# A nanobody against precorrin-2 dehydrogenase

Target, precorrin-2 dehydrogenase from Motiliproteus sp. MSK22-1: MIKTAGPLRPSFALKDEIMDTLPILLRSNSTQALLIGSGSEAAATAQVLVQAKVRVTVISYDPSEPLKRLIDQAEVTHLEKDFEDSDLEERDLVVVADLPEEETENIVARVHRRHIPINVIEHPELSSFYFSD

Starting nanobody, with both chains numbered sequentially: QVQLVESGGGSAQPGGSLRLSCAVSGSNSDIVAVGWFRQAPGKQRELVARIYVISGATNYADSVKGRFTISRDNGWNTVYLQSNSLKPEDSAVYYCNVRAVDDDSGIYGRYWGQGTQVTVSS

All structures and binding effects described here come from computation and, however plausible, have not been measured.

## CDR2 and the helix contacts beside it

The first candidate, I54A/A57S, is predicted to destabilize the complex severely. In the parent, which is the starting nanobody, I54 of CDR2 rests against target H112, L126 and S128, while binder A57 lies against target E125. Alanine removes most of the hydrophobic side chain at 54, and serine adds a hydroxyl at 57. The candidate has no reliable docked structure, so lost packing is only a plausible cause.

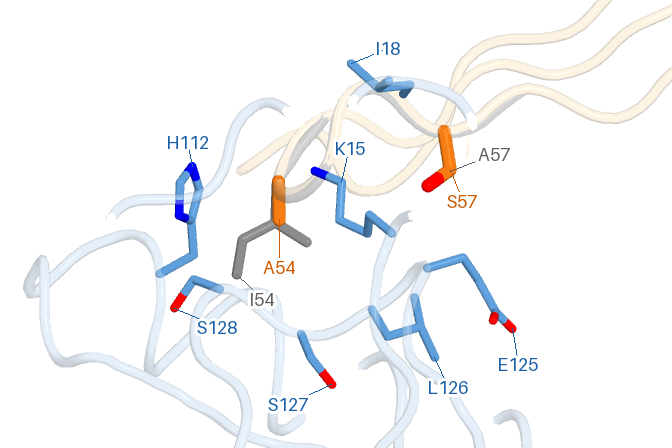
I54A/A57S laid onto the parent's pose near target H112, E125, L126 and S128, with old side chains in gray, new ones in orange and target residues in blue. Only one of the repeated predictions is pictured each time, with dashes for its possible hydrogen bonds; the text counts only contacts that most of the models share.

S55M/Y108R is far inferior by the score. Binder S55 forms a hydrogen bond with the backbone of target E125, which a methionine side chain cannot replace. In CDR3, Y108 hydrogen-bonds to target E105 and lies against E105 and N106. Arginine might seem a good partner for glutamate, but it gives up the aromatic ring, and no dependable pose emerges for this pair.

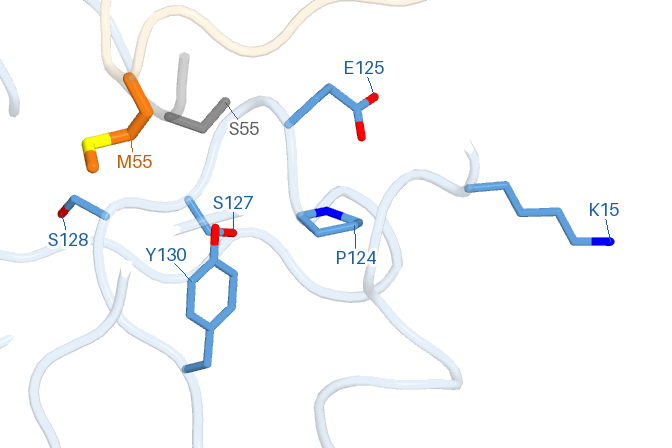
S55M near target P124, E125 and S127.

For V32A/I54P, the predicted effect is strongly negative. V32 in CDR1 covers target helix residues E105 and A109, and alanine offers them less surface. Proline at binder 54 constrains the backbone where isoleucine meets target H112 and L126. Either change could explain why the nanobody no longer docks convincingly.

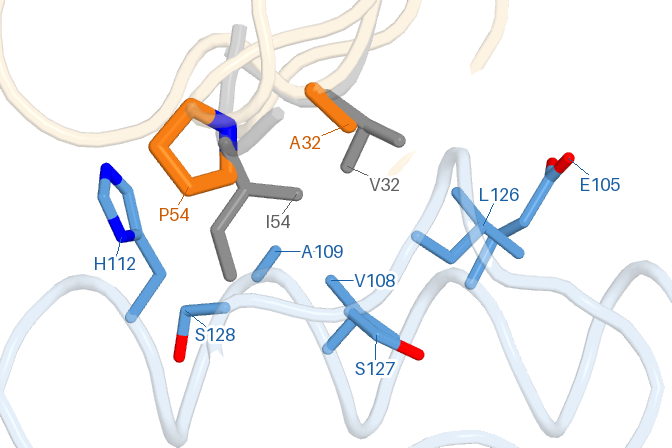
V32A/I54P laid onto the parent's pose, with target E105, A109, H112 and L126.

V32K/Y108H is expected to reduce affinity sharply. Both original residues touch target E105. Lysine brings a complementary charge but replaces a compact nonpolar group with a long, flexible one, while histidine lacks the reach of the tyrosine hydroxyl. The binding mode becomes uncertain, suggesting that charge alone may not make up for fit.

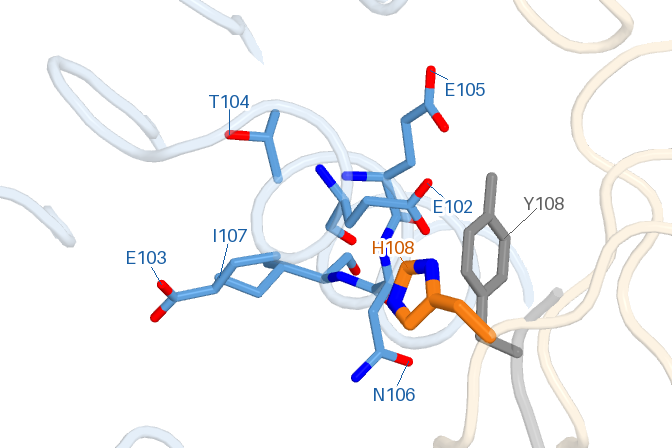
Y108H laid onto the parent's pose, beside target E102, E105 and N106.

S29R/I54T ranks far below the parent by the score, with no trustworthy pose. S29 in CDR1 only grazes target R113, and an arginine here could bring like charges together. Threonine keeps the branching of binder I54 but presents a hydroxyl to the patch around target L126. The two possible costs cannot be separated.

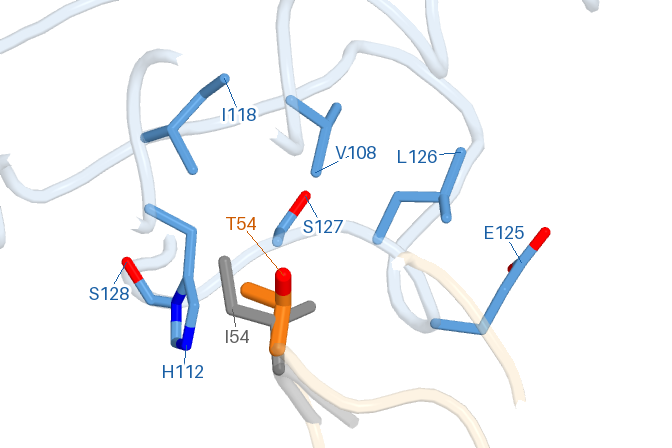
I54T among target H112, L126, S127 and S128.

The predicted effect of S55A/Y108R is also heavily negative. Alanine is close to serine in size but lacks the hydroxyl available to the backbone of target E125. No clear pose results. Because this candidate shares Y108R with S55M/Y108R, the arginine alone could account for both outcomes, and the value of binder S55 stays open.

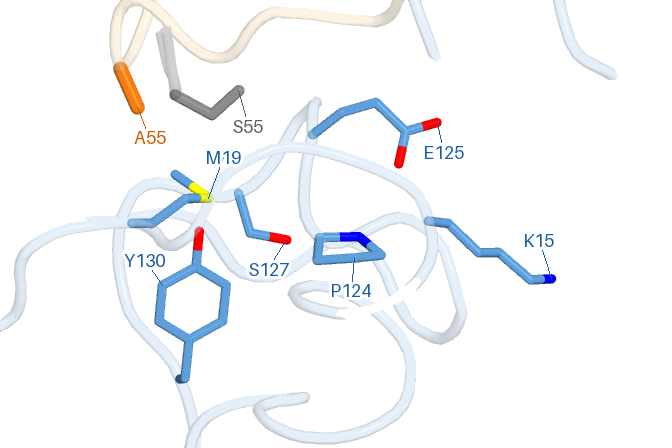
S55A near target P124, E125 and S127.

Y52S/V101Y is predicted to destabilize the complex greatly. Serine strips away the CDR2 ring that lies over target E125 and L126. Meanwhile, tyrosine adds bulk in CDR3, where V101 only brushes target A109. A gap at one site or crowding at the other could be responsible, though there is no credible docked structure to check.

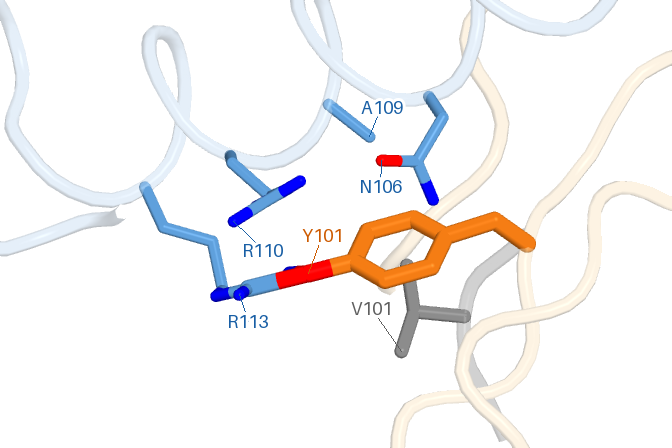
V101Y beside target N106, A109, R110 and R113.

With V32A/A57R, a large drop in affinity is expected. The smaller residue at binder 32 again offers less to target E105 and A109. Arginine at 57 could in principle pair with target E125, but it needs much more room than alanine. The pose is too uncertain to show any such pairing.

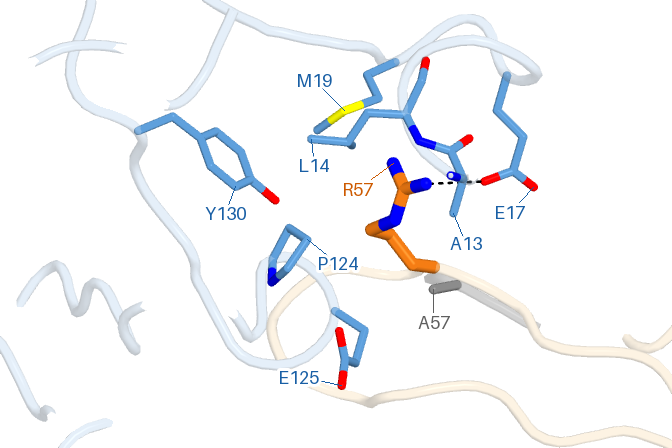
A57R near target E17, M19, P124 and E125.

## Charged contacts and their neighbors

R99G/R110S is inferior by the score. In the parent's CDR3, R99 forms salt bridges with target E101 and E105, and R110 forms one with target E102. Neither glycine nor serine keeps a steady contact with the target. This suggests that positive charge facing the acidic helix is useful, although the predicted loss is smaller than for the preceding candidates.

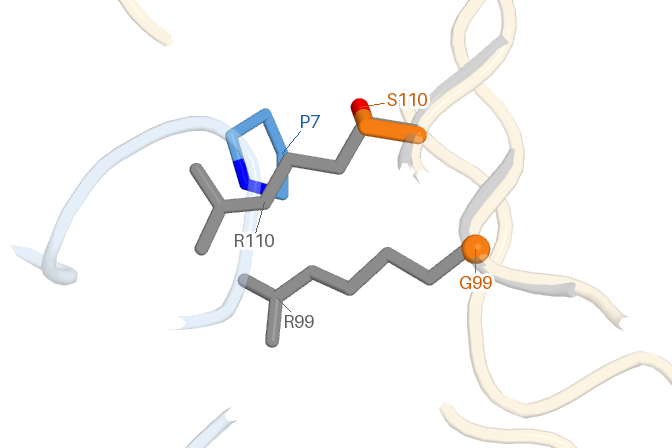
R99G/R110S with the parent laid onto the candidate's pose, and target P7 drawn.

I54K/S55I is expected to weaken affinity drastically. Lysine puts a charge where binder I54 meets target H112 and L126, and isoleucine removes the hydroxyl of binder S55 beside target E125. In effect, the polar and nonpolar positions trade places. That mismatch may be why no stable placement is found.

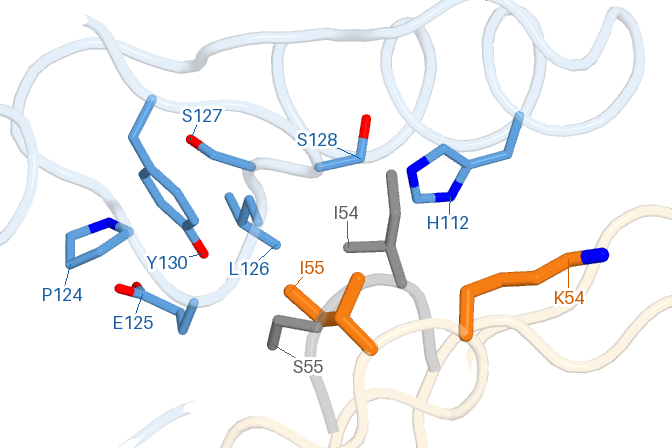
I54K/S55I with target H112, E125, L126 and S128.

V101E/Y108F has a large negative predicted effect and leaves the pose unresolved. Phenylalanine keeps the ring at binder 108 but cannot hydrogen-bond to target E105. Glutamate at binder 101 adds a charge near target A109, on a helix that already carries several acids. The result fits a role for the tyrosine hydroxyl without isolating it.

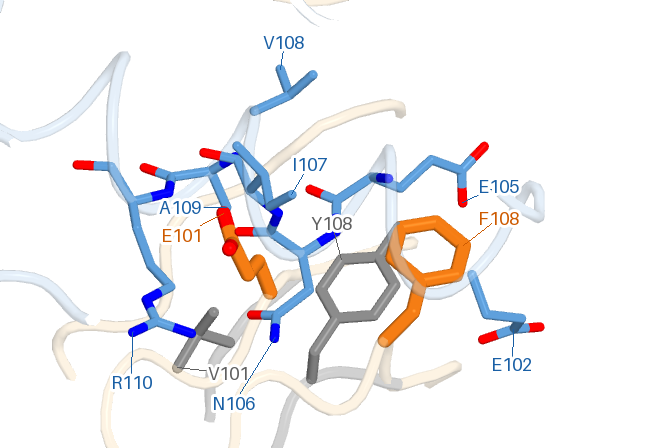
V101E/Y108F laid onto the parent's pose, along target E102, E105, N106 and A109.

By the score, D30L/Y52K is much inferior. D30 in CDR1 forms a salt bridge with target R113, which leucine cannot do. Lysine at binder 52 might reach target E125, but lacks the broad face that tyrosine presents to E125 and L126. Two existing contacts are disturbed at once, and the modelled docking is unreliable.

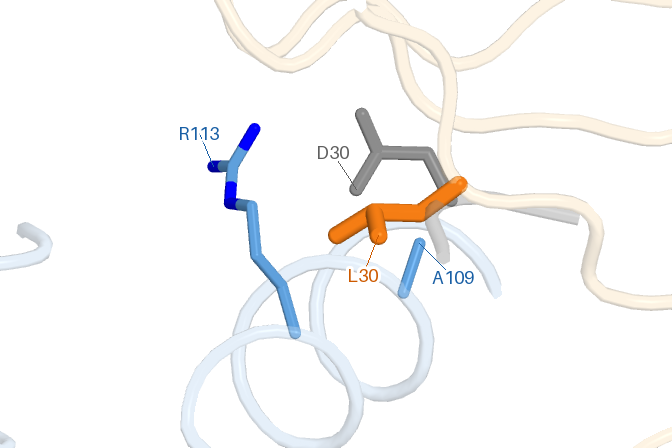
D30L laid onto the parent's pose, next to target A109 and R113.

## CDR2 packing and CDR3 along the helix

I54V/G106N is predicted to stabilize the complex greatly. Valine keeps the contacts of binder I54 with target H112, L126 and S128 and adds S127. Unlike the alanine, proline, threonine and lysine tried here, it is both branched and wholly nonpolar.

In CDR3, G106 has no steady target contact. The asparagine replacing it hydrogen-bonds to target D85 and R113, makes a backbone hydrogen bond with target N106, and rests against target R110. An amide can both donate and accept hydrogen bonds, which suits a site with acidic and basic neighbors. This network is an appealing explanation, but neither swap is tested alone. The predicted gain comes despite binder K65 now lying close to the like-charged target K15. The candidate becomes the parent, carrying both swaps forward.

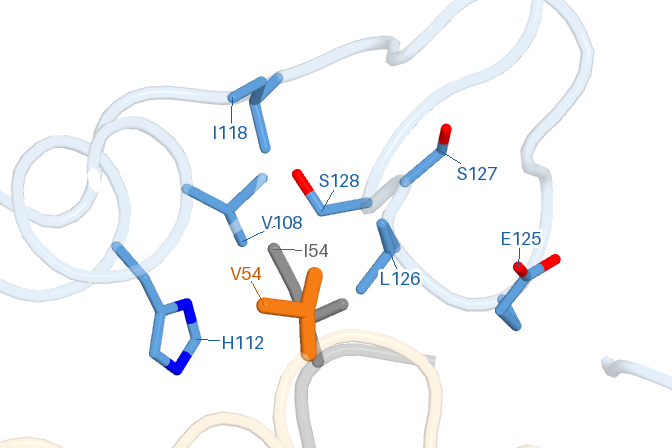
I54V among target H112, L126, S127 and S128.

Against this new parent, Y52R/T58K is far inferior by the score. Arginine removes the ring over target E125 and L126, as serine and lysine did earlier. T58 in CDR2 only skims target K15 and E17, so a lysine there could meet repulsion as well as attraction. No convincing pose remains. Every candidate lacking binder Y52 fares badly, which points to a useful aromatic contact, though each has a second swap.

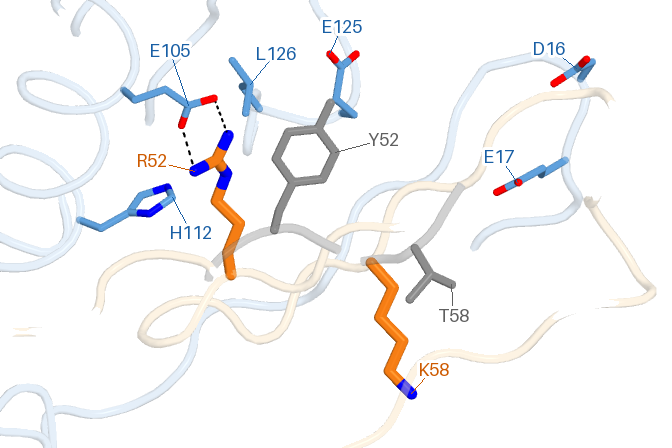
Y52R/T58K with target D16, E17, E125 and L126.

A57I/Y108L is expected to reduce affinity. Isoleucine extends the contact at binder 57 from target E125 to E17, M19 and P124 as well, and binder K65 no longer sits near target K15. However, binder Y108 in this parent lies along target E102, E105 and N106 and hydrogen-bonds to E105, whereas leucine touches only E102. Binder R110 also loses a salt bridge that it makes with target E101 in this parent. The losses on the acidic helix appear to outweigh any benefit at CDR2, and the parent stays.

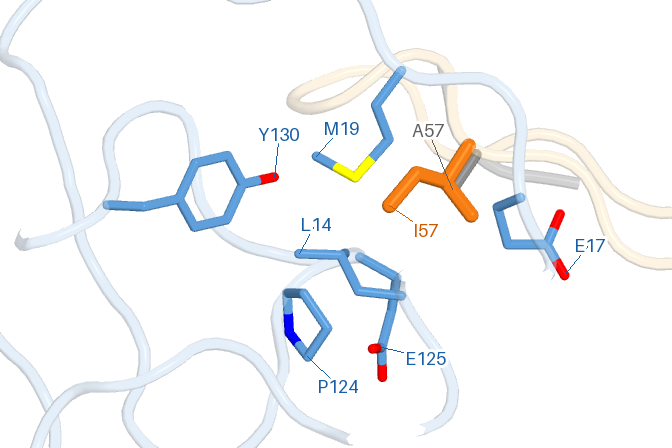
A57I against target E17, M19, P124 and E125.

The predicted effect of A33S/R99K is positive. Position 33 in CDR1 has no steady target contact as either alanine or serine. Lysine at binder 99 preserves the salt bridges to target E101 and E105, while giving up the arginine's packing against E105. Elsewhere, binder R110 gains packing against target E102, and binder K65 is no longer close to target K15. These small adjustments may help, but the contacts do not clearly explain the gain or assign it to either swap. Both are carried forward.

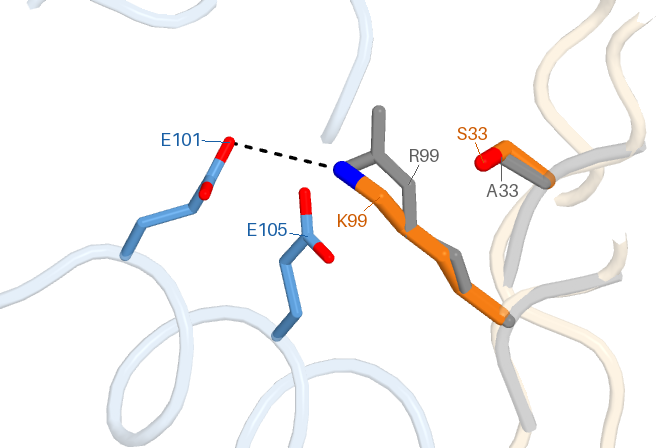
A33S/R99K with target E101 and E105.

## The resulting interface

The best design carries A33S/I54V/R99K/G106N. It is far superior to the starting nanobody by the score, and its interface is predicted with confidence.

Final nanobody: QVQLVESGGGSAQPGGSLRLSCAVSGSNSDIVSVGWFRQAPGKQRELVARIYVVSGATNYADSVKGRFTISRDNGWNTVYLQSNSLKPEDSAVYYCNVKAVDDDSNIYGRYWGQGTQVTVSS

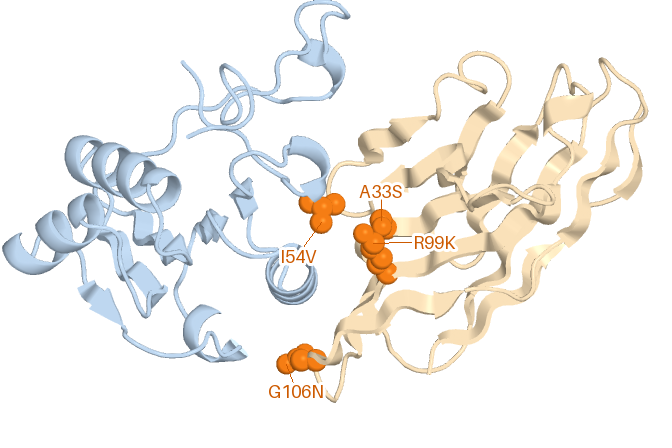
The whole final complex, with the target in pale blue, the binder in pale orange and side chains that differ from the start as orange spheres.

## What the predictions favor

Along the target's acidic helix face of E101, E102 and E105, the predictions favor positive side chains at binder 99 and 110, with lysine at least adequate at 99. They also favor tyrosine at binder 108, which supplies both a ring and a hydrogen bond to target E105. Binder V32 and V101 add compact nonpolar packing, against target E105 and against target N106 and A109, respectively.

Around target R113, the favored partners are acidic or polar. Binder D30 and D103 form salt bridges with it in the final model, and asparagine at binder 106 links it to target D85.

At the patch formed by target H112 and E125 through S128, the predictions favor an aromatic residue at binder 52 and a branched nonpolar one at 54, valine in the best design. Serine at 55 bonds to the backbone of target E125, and a small residue is retained at 57.

The predictions argue against removing the tyrosines at binder 52 and 108, stripping the positive charges from CDR3, or putting polar, charged or very small residues or proline at 54. Adding positive charge in place of a packing residue never helps in these candidates, even beside a target glutamate. Since all swaps come in pairs, these preferences are firmer as a pattern than for any single position.